# Substitutions in an antibody Fv modelled against an ArsR family regulator

Target, an ArsR family transcriptional regulator from Pseudomonadota: MKNIENLYKSASKAETKLKSLANSNRLMLLCLLQDAPKDVSSLVTASGLSQSVVSQHLAKLKEADVVTADKEGKSIIYKITDPVTLSILSSLYLAYCYPN

Starting antibody Fv: VH: EVKLEESGGGLVQPGGSMKLSCVASGFTSKPRNMNWVRQSPEKGLDWVAEILNFAPLTVTHYAESVKGRFTISRDDSKNSVYLQMNNLRPEDTGIYYCTPRKYYLFYWGQGTLVTVSA VL: DVVMTQTPLSLPVSLGDQASISCRSSQSLLNKQGDTILHWFLQKPGQSPKLLIYKVSNRASGVPERFSGSGSGTDFTLKISRVEAEDLGVYFCSQAAQIPFTFGGGTKLEIK

In silico complex, binder last:
């Protein structure tokens, strides 16, 4: 049945997206990027993670099409461009953090 | 320096309507949570409403005493939050503060006075 | 709703005195992260409230060390070790652990 095969393909794409988010450090970086687009040095300062750790996680998020990296002057600015990720982050905040 | 400017208060008769505005500036990043809190001699400090903006999601919460009468909204392109107040009652009288929140840290404006009196 | 009860309602002092203000909540103020979301604000005459102490015991930026907060469970205390004229006004406790956010009735610190 073609409908079932297409559902499994869609589920595989969803699985890949969810796995890209399934890490506390990546979720923290995404929360910081939800606040505003940022370069690596800003993310290092705000997160307290090392530059190598931040860069590794950003690379994974970029490969998963969660964030984009754009050159603005001498800096590379990361931004969340995936609306599905934004919706997931909002739901997680409401479930685990709100009202704080 | 964070600055919050409330406006739109004044005298209104019971059953009337009024819209309050608040313009926020000086935040390094936009507050996720925008609030109205009011203060009167009889009731003290009284939380009124909160709006969260997580595009595409917008969530609002209201004190029970204002549900169905008040509507909170925001326009992030103008760094503004609004409170539409309908069917006003004398018990709504007070100084209305815009109180943005970053996590659990509240900021306070100077307030705008709303007087509901026949 | 969480009821916040402050005592006393009025606290007359002489300059240089120690002052102590009590705040009691009707239920736990623990949030989902395990923090106790109890704050203190000072409203000086003619001004809006300003944050003084957050999360029980943390002084806000620029707040003198003579202010200290303490407490646990549902019982909290604000202490001023040596009252100065600039400390006069109304002190409020508040909780932001759950909506509706609620406030104590206030304690007026005033000169005898």
């Amino acid at each position: 049945m073609k409908n079932i095969e297409n559902l499994y393909k869609s589920a595989s794409k969803a699985e890949t997206k969810l796995k890209s988010l399934a890490n506390s450090n990546r979720l923290m970086l995404l929360c910081l990027l939800q606040d505003a687009p940022k370069d690596v040095s800003s993310l290092v300062t705000a997160s307290g993670l090392s530059q190598s750790v931040v860069s590794q996680h950003l690379a994974k998020l970029k490969e998963a099409d969660v964030v984009t990296a754009d050159k603005e002057g001498k800096s590379i600015i990361y931004k969340i461009t995936d609306p599905v990720t934004l919706s997931i982050l909002s739901s997680l905040y409401l479930a685990y953090c709100y009202p704080n | 320096e964070v600055k919050l400017e409330e406006s739109g208060g004044g005298l209104v008769q019971p059953g009337g309507s009024m819209k309050l505005s608040c313009v926020a500036s000086g935040f390094t990043s936009k507050p996720r949570n925008m609030n109205w809190v009011r203060q009167s001699p009889e009731k003290g400090l009284d939380w009124v409403a909160e709006i969260l903006n997580f595009a595409p999601l917008t969530v609002t919460h209201y004190a029970e005493s204002v549900k169905g009468r008040f509507t909170i909204s925001r326009d992030d392109s103008k760094n503004s939050v609004y409170l539409q107040m309908n069917n006003l009652r004398p018990e709504d009288t007070g100084i209305y503060y815009c109180t943005p929140r970053k996590y659990y840290l509240f900021y306070w404006g100077q307030g705008t006075l709303v007087t509901v009196s026949a | 709703d969480v009821v916040m009860t402050q005592t006393p309602l009025s606290l007359p002092v002489s300059l240089g005195d120690q002052a102590s203000i009590s705040c009691r909540s009707s239920q736990s103020l623990l949030n989902k992260q395990g923090d106790t979301i109890l704050h203190w604000f000072l409203q000086k005459p003619g001004q809006s409230p300003k944050l003084l102490i957050y999360k029980v015991s943390n002084r806000a930026s620029g707040v003198p060390e003579r202010f200290s907060g303490s407490g646990s469970g549902t019982d909290f205390t604000l202490k001023i070790s040596r009252v100065e004229a600039e400390d006069l006004g109304v002190y409020f406790c508040s909780q932001a652990a759950q909506i509706p956010f609620t406030f104590g009735g206030g304690t007026k610190l005033e000169i005898k």

Residues are numbered sequentially along each chain, without an antibody numbering scheme. All structures and binding effects are computed, and none is measured.

The site spans the target's last helices, its C-terminal tail and the region around Asp35. Initially, heavy-chain Phe54 lies against target Ser90 and Tyr93, while heavy-chain Glu50 and framework His61 hydrogen-bond to target Tyr98. Heavy-chain Arg101 and light-chain CDR-L1 and CDR-L3 also engage the tail. Each variant is built on and compared with the current lead, beginning with the starting design.

## Heavy-chain Ser29 to Asn and Lys30 to Asp, light-chain Lys32 to Phe

Predicted binding for this variant is far worse than for the current lead. In CDR-L1, Lys32 hydrogen-bonds to the backbone of target Ala95 and Tyr98, which a phenyl ring cannot do. The two CDR-H1 residues start with little or no contact. Losing the lysine is a plausible cause, but the variant has no reliable pose and the substitutions cannot be separated.

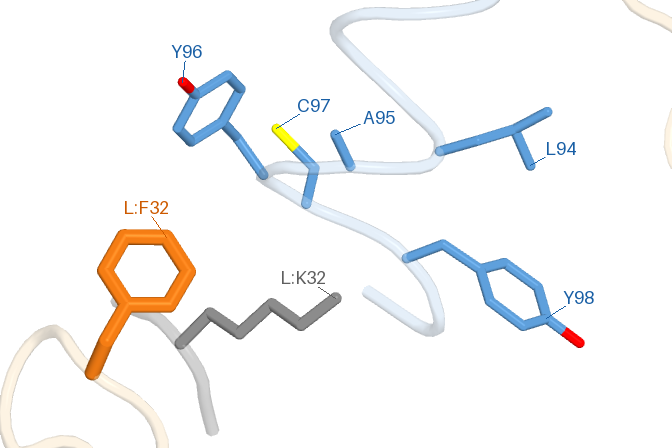
Light-chain Lys32 to Phe, overlaid on the earlier pose near target Ala95, Tyr96 and Tyr98, with the old side chain gray, the new one orange and target residues blue. Only one of the repeated predictions is pictured each time, with dashes for its possible hydrogen bonds; only those that persist from model to model count as bonds in the text.

## Heavy-chain Phe54 to Tyr and Arg101 to Ser, light-chain Ile99 to Asp

Together these substitutions greatly weaken predicted binding. They add a hydroxyl to the CDR-H2 ring beside target Tyr93, remove the CDR-H3 arginine that bonds to the target Pro99 backbone, and put a charge where CDR-L3 packs against target Tyr98. Any could be costly, and the model settles on no dependable pose.

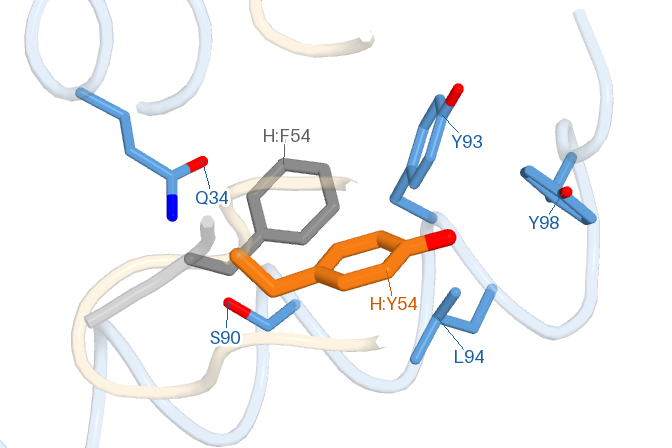
Heavy-chain Phe54 to Tyr, overlaid on the earlier pose near target Ser90 and Tyr93.

## Light-chain Ala97 to Val

Ala97 to Val appears to have essentially no effect on modelled binding, and the lead is unchanged. Both residues only graze target Pro99 and Asn100, so the added methyl groups seem to find little to grip at this CDR-L3 position.

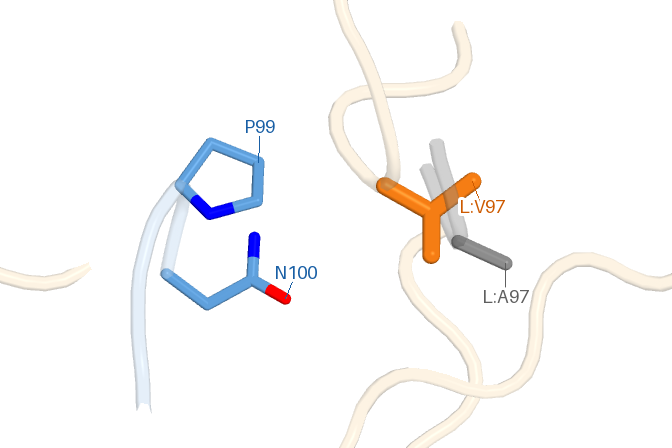
Light-chain Ala97 to Val beside target Pro99 and Asn100.

## Heavy-chain Leu52 to Phe, Phe54 to Ser and Tyr103 to His

Benchmarked against the current lead, this variant ranks about equally for predicted binding and is not adopted. Phe52 extends the leucine's contact with target Tyr98 to Tyr93 and Leu94. Ser54 gives up ring packing for a hydrogen bond to target Ser90, and His103 loses a marginal contact with target Asn100. The new ring at 52 may compensate for the one removed at 54.

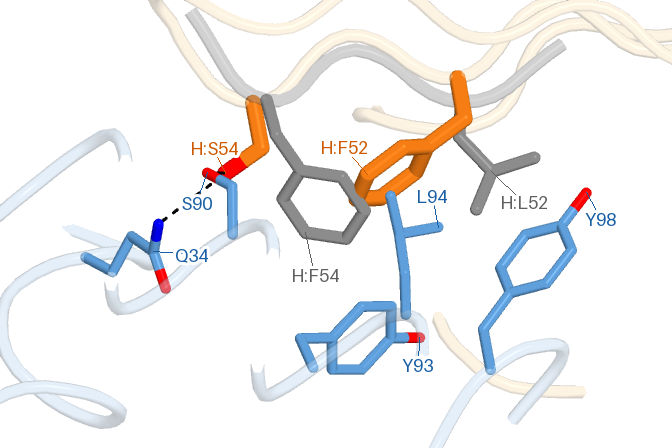
Heavy-chain Leu52 to Phe and Phe54 to Ser near target Ser90, Tyr93, Leu94 and Tyr98.

## Heavy-chain Ser29 to Gln, light-chain Ala97 to Tyr

This variant is predicted to be a weaker binder than the current lead. Both substitutions enlarge small peripheral residues, one near target Asp35 and the other near target Pro99 and Asn100. Crowding is possible, but without a trustworthy pose the contacts cannot explain the loss.

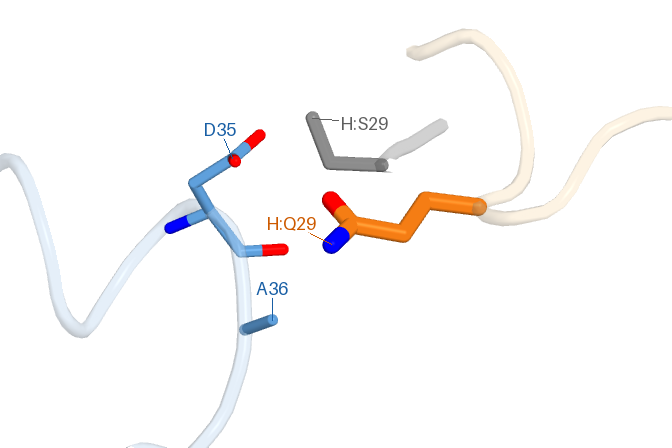
Heavy-chain Ser29 to Gln near target Asp35 and Ala36.

## Heavy-chain Ala55 to Val and Arg101 to Ile

Predicted binding for this pair is worse than for the current lead. Valine adds branching where Ala55 just reaches target Leu86, and isoleucine cannot reproduce the arginine's hydrogen bond to the target Pro99 backbone. The pose is uncertain, and either substitution may be responsible.

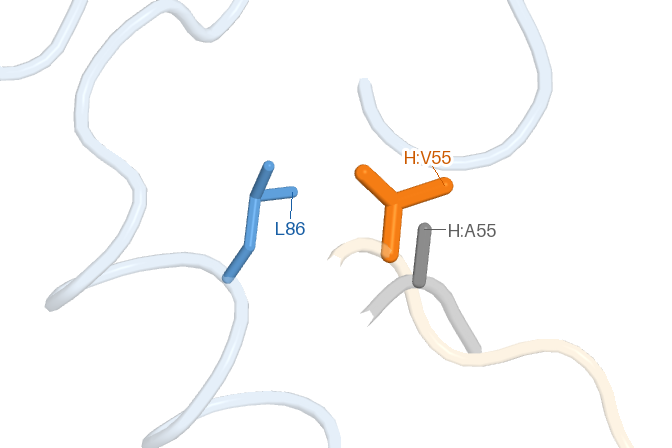
Heavy-chain Ala55 to Val beside target Leu86.

## Heavy-chain Ser29 to Asp and Pro56 to Leu

These substitutions greatly improve predicted binding, and both pass into the new lead. Asp29 turns a marginal contact into a salt bridge with target Lys38 and packs against target Asp35 despite their like charges. Nearby, heavy-chain Arg32 gains a salt bridge with Asp35, and heavy-chain Lys30 a backbone hydrogen bond to it.

In CDR-H2, Pro56 scarcely reaches target Ser87, whereas Leu56 packs against target Leu86 and Ser87 and hydrogen-bonds through its backbone to target Ser90. Replacing proline frees a backbone NH, which may permit that bond. Some packing elsewhere is lost, and neither substitution can be credited alone.

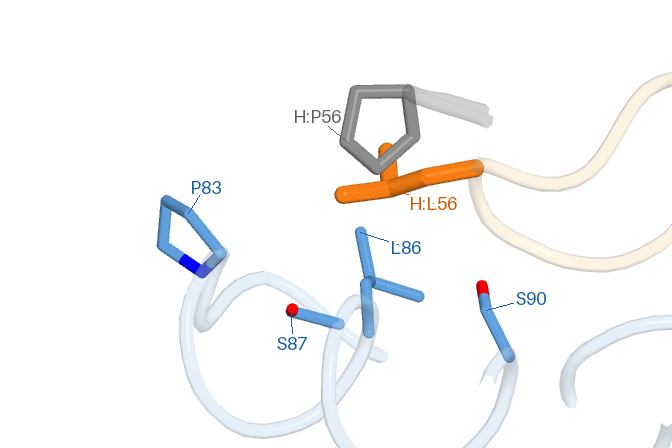
Heavy-chain Pro56 to Leu beside target Pro83, Leu86, Ser87 and Ser90.

## Heavy-chain Phe54 to Trp

Phe54 to Trp appears to improve modelled binding and is carried forward. The phenylalanine now sits among target Cys31, Gln34, Leu89 and Tyr93. Tryptophan keeps these contacts and adds a hydrogen bond to target Asp35, although the bond from heavy-chain Lys30 lapses. The indole probably suits this pocket because it combines a broad nonpolar face with an NH donor.

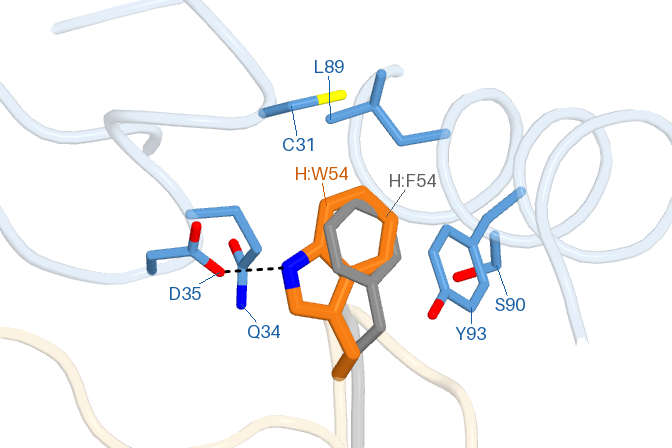
Heavy-chain Phe54 to Trp among target Cys31, Gln34, Asp35, Leu89 and Tyr93.

## Heavy-chain Glu50 to Arg

Against the current lead, the Glu50 to Arg variant ranks far lower for predicted binding. This CDR-H2 glutamate packs against target Tyr98 and hydrogen-bonds to it. A longer, positive side chain probably cannot preserve that arrangement, though no convincing pose emerges to confirm this.

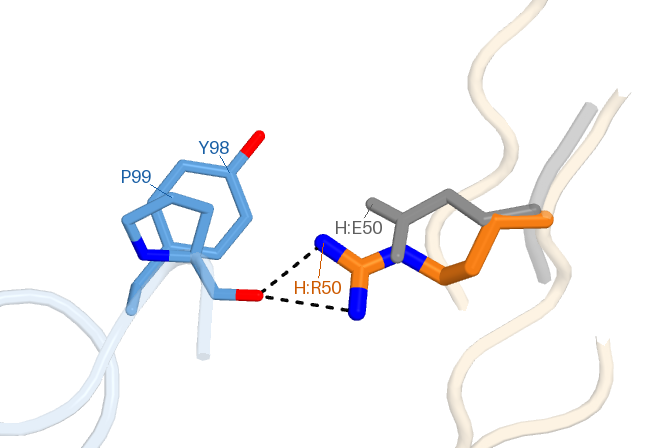
Heavy-chain Glu50 to Arg near target Tyr98 and Pro99.

## Heavy-chain Val59 to Gln and Tyr103 to His

This variant is expected to bind about as well as the current lead, which is retained. Val59 in CDR-H2 brushes target Leu94 and Tyr98, and Gln59 brushes only Leu94. Neither residue at 103 in CDR-H3 makes a persistent contact, so little appears to be at stake at either position.

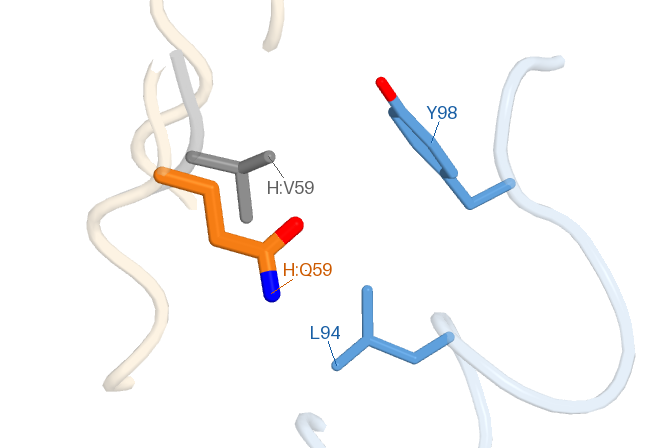
Heavy-chain Val59 to Gln near target Leu94 and Tyr98.

## Heavy-chain Lys30 to His and Pro31 to Ile, light-chain Gln33 to Asn

Predicted binding is better than for the current lead, and all three substitutions are kept. Where Lys30 makes only glancing contact, His30 packs against target Asp35 and restores the backbone-to-backbone hydrogen bond. Ile31, like the proline, has no lasting contact.

The shorter Asn33 loses the glutamine's bond to the target Tyr96 backbone, while light-chain Ala97 gains a backbone hydrogen bond to target Asn100. A better-seated CDR-H1 may explain the gain, but the individual contributions are unresolved.

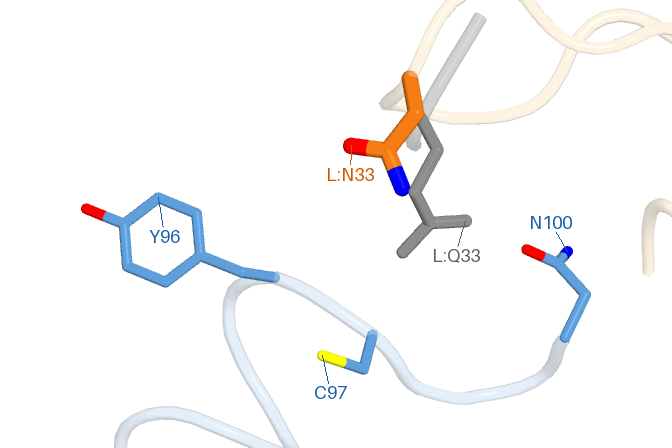
Light-chain Gln33 to Asn near target Tyr96, Cys97 and Asn100.

## Heavy-chain Trp54 to Tyr

Trp54 to Tyr greatly weakens predicted binding. Tyrosine still packs against target Gln34, Leu89 and Tyr93, but loses target Cys31 and the hydrogen bond to target Asp35. Heavy-chain Tyr103 bonds to Asp35 instead, without rescuing the variant. An aromatic ring with a donor is apparently not enough, and the indole's shape and NH placement seem to matter.

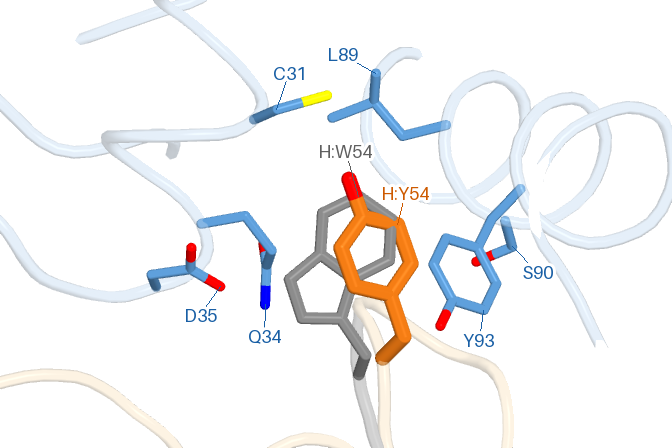
Heavy-chain Trp54 to Tyr among target Cys31, Gln34, Asp35, Leu89 and Tyr93.

## Heavy-chain Ala55 to Ser

Ala55 to Ser appears to impair modelled binding. Serine retains the alanine's packing against target Gln34 and adds hydrogen bonds to target Ser90 and the target Leu86 backbone. The contacts alone do not explain the decline. One possibility is that stripping water from the hydroxyl costs more than the new bonds return.

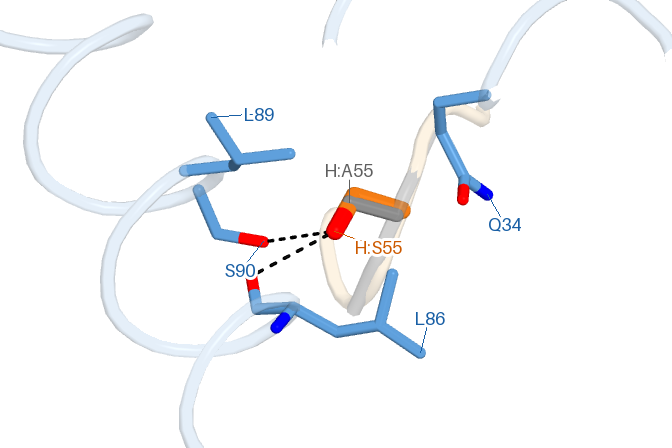
Heavy-chain Ala55 to Ser near target Gln34, Leu86 and Ser90.

## Heavy-chain Asp29 to Gly and Arg101 to Lys

Benchmarked against the current lead, this variant ranks lower for predicted binding. Gly29 forfeits the salt bridge with target Lys38 and only skims target Asp35 and Ala36. Lys101 preserves the arginine's bond to the target Pro99 backbone. The lost aspartate is thus the likelier cause, although it is not tested alone.

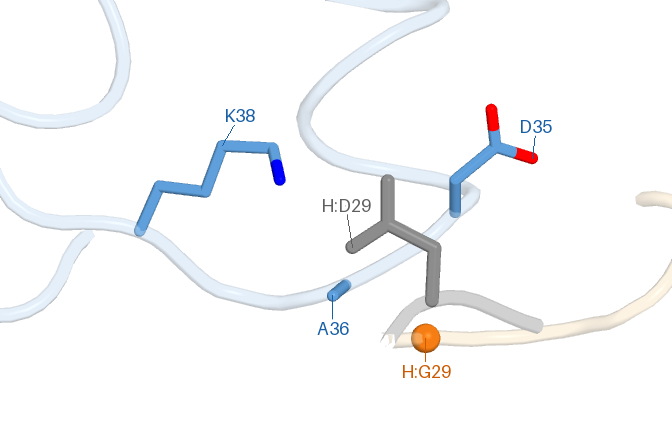
Heavy-chain Asp29 to Gly near target Asp35, Ala36 and Lys38.

## Heavy-chain Asp29 to Lys, Arg32 to Phe and Asn33 to Leu

This variant is predicted to be a much weaker binder than the current lead. Lys29 cannot pair with target Lys38, and Phe32 replaces the arginine's salt bridge to target Asp35 with simple packing, also losing contact with target Tyr93. Heavy-chain His30 and Trp54 lose their hydrogen bonds to Asp35. Leu33 packs against target Tyr98 more closely than the asparagine, which apparently cannot offset the dismantled polar network.

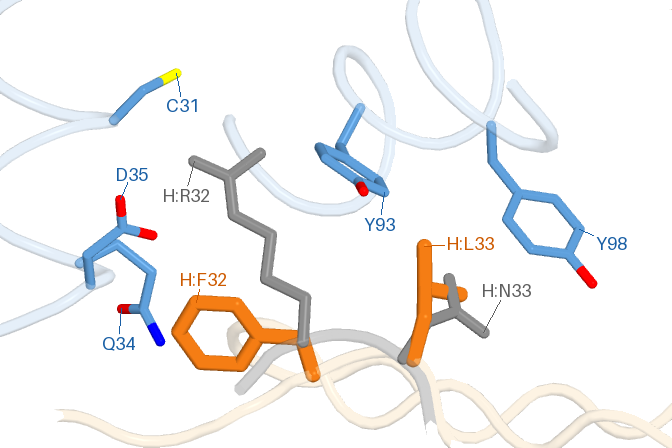
Heavy-chain Arg32 to Phe and Asn33 to Leu near target Asp35, Tyr93 and Tyr98.

## Light-chain Ala96 to Thr

Predicted binding with Ala96 to Thr is about equal to that of the current lead, and the substitution is not kept. Both residues sit at the edge of contact with target Asn100, and the added hydroxyl finds no partner on the target.

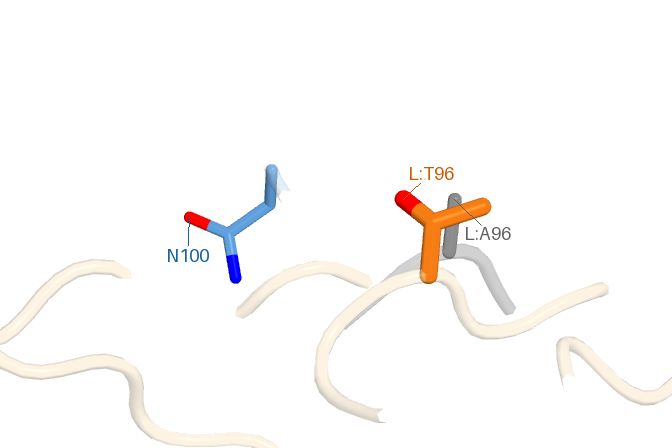
Light-chain Ala96 to Thr beside target Asn100.

## Heavy-chain Asp29 to Gln, Leu52 to Trp and Arg101 to Lys

These substitutions greatly weaken predicted binding. Trp52 keeps the leucine's packing against target Tyr93 and Tyr98, reaches target Pro99, and bonds to the backbone of Pro99 and Asn100. However, Gln29 and Lys101 lose steady contact with the target, and heavy-chain His30 releases target Asp35. Because Lys101 keeps its bond in the preceding variant that carries it, the bulky indole may be displacing it here.

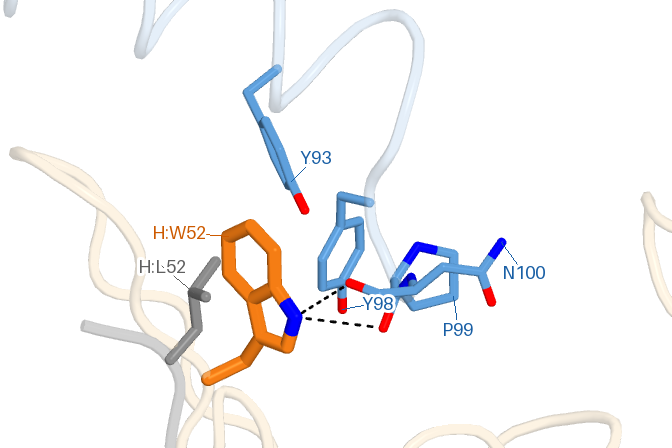
Heavy-chain Leu52 to Trp near target Tyr93, Tyr98, Pro99 and Asn100.

## The final design

The best design carries heavy-chain Asp29, His30, Ile31, Trp54 and Leu56 with light-chain Asn33. Its interface is modelled with confidence, and its predicted binding is far better than that of the starting design.

Final sequence: VH: EVKLEESGGGLVQPGGSMKLSCVASGFTDHIRNMNWVRQSPEKGLDWVAEILNWALLTVTHYAESVKGRFTISRDDSKNSVYLQMNNLRPEDTGIYYCTPRKYYLFYWGQGTLVTVSA VL: DVVMTQTPLSLPVSLGDQASISCRSSQSLLNKNGDTILHWFLQKPGQSPKLLIYKVSNRASGVPERFSGSGSGTDFTLKISRVEAEDLGVYFCSQAAQIPFTFGGGTKLEIK

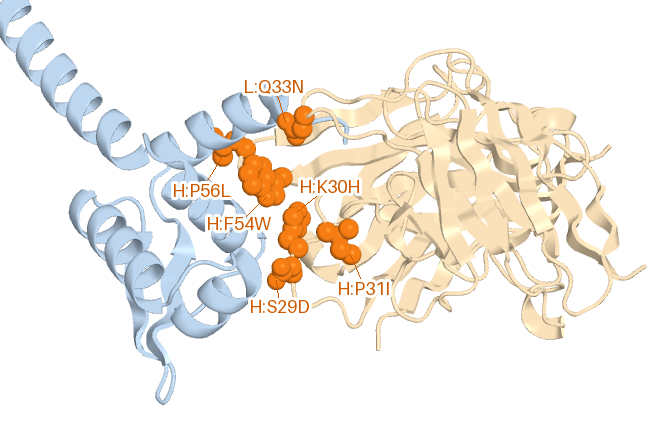
The final complex, with the target pale blue, the binder pale orange and side chains that differ from the start as orange spheres.

## What the target wants from a binder

The predictions favor tryptophan at heavy-chain 54, packing among target Cys31, Gln34, Leu89 and Tyr93 while donating a hydrogen bond to target Asp35. Around it, they favor a small nonpolar residue at heavy-chain 55 and leucines at 52, 56 and 57 against the helical surface. In CDR-H1, the preferred arrangement has Asp29 opposite target Lys38, with His30 and Arg32 holding target Asp35, although this evidence comes from combined substitutions.

At the tail, the favored design keeps heavy-chain Glu50 and His61 on target Tyr98, with light-chain Ile99 packing alongside and light-chain Asn31 bonding to target Asn100. Heavy-chain Arg101 and light-chain Lys32 supply donors to the target backbone. Every variant replacing either fares worse in the model, though always alongside other changes.

The predictions argue against arginine at heavy-chain 50, tyrosine at 54, serine at 55 and disruption of the CDR-H1 salt bridges. Modest changes at heavy-chain 59 and 103 or light-chain 96 and 97 make little computed difference, and extra hydrogen bonds do not by themselves ensure better predicted binding.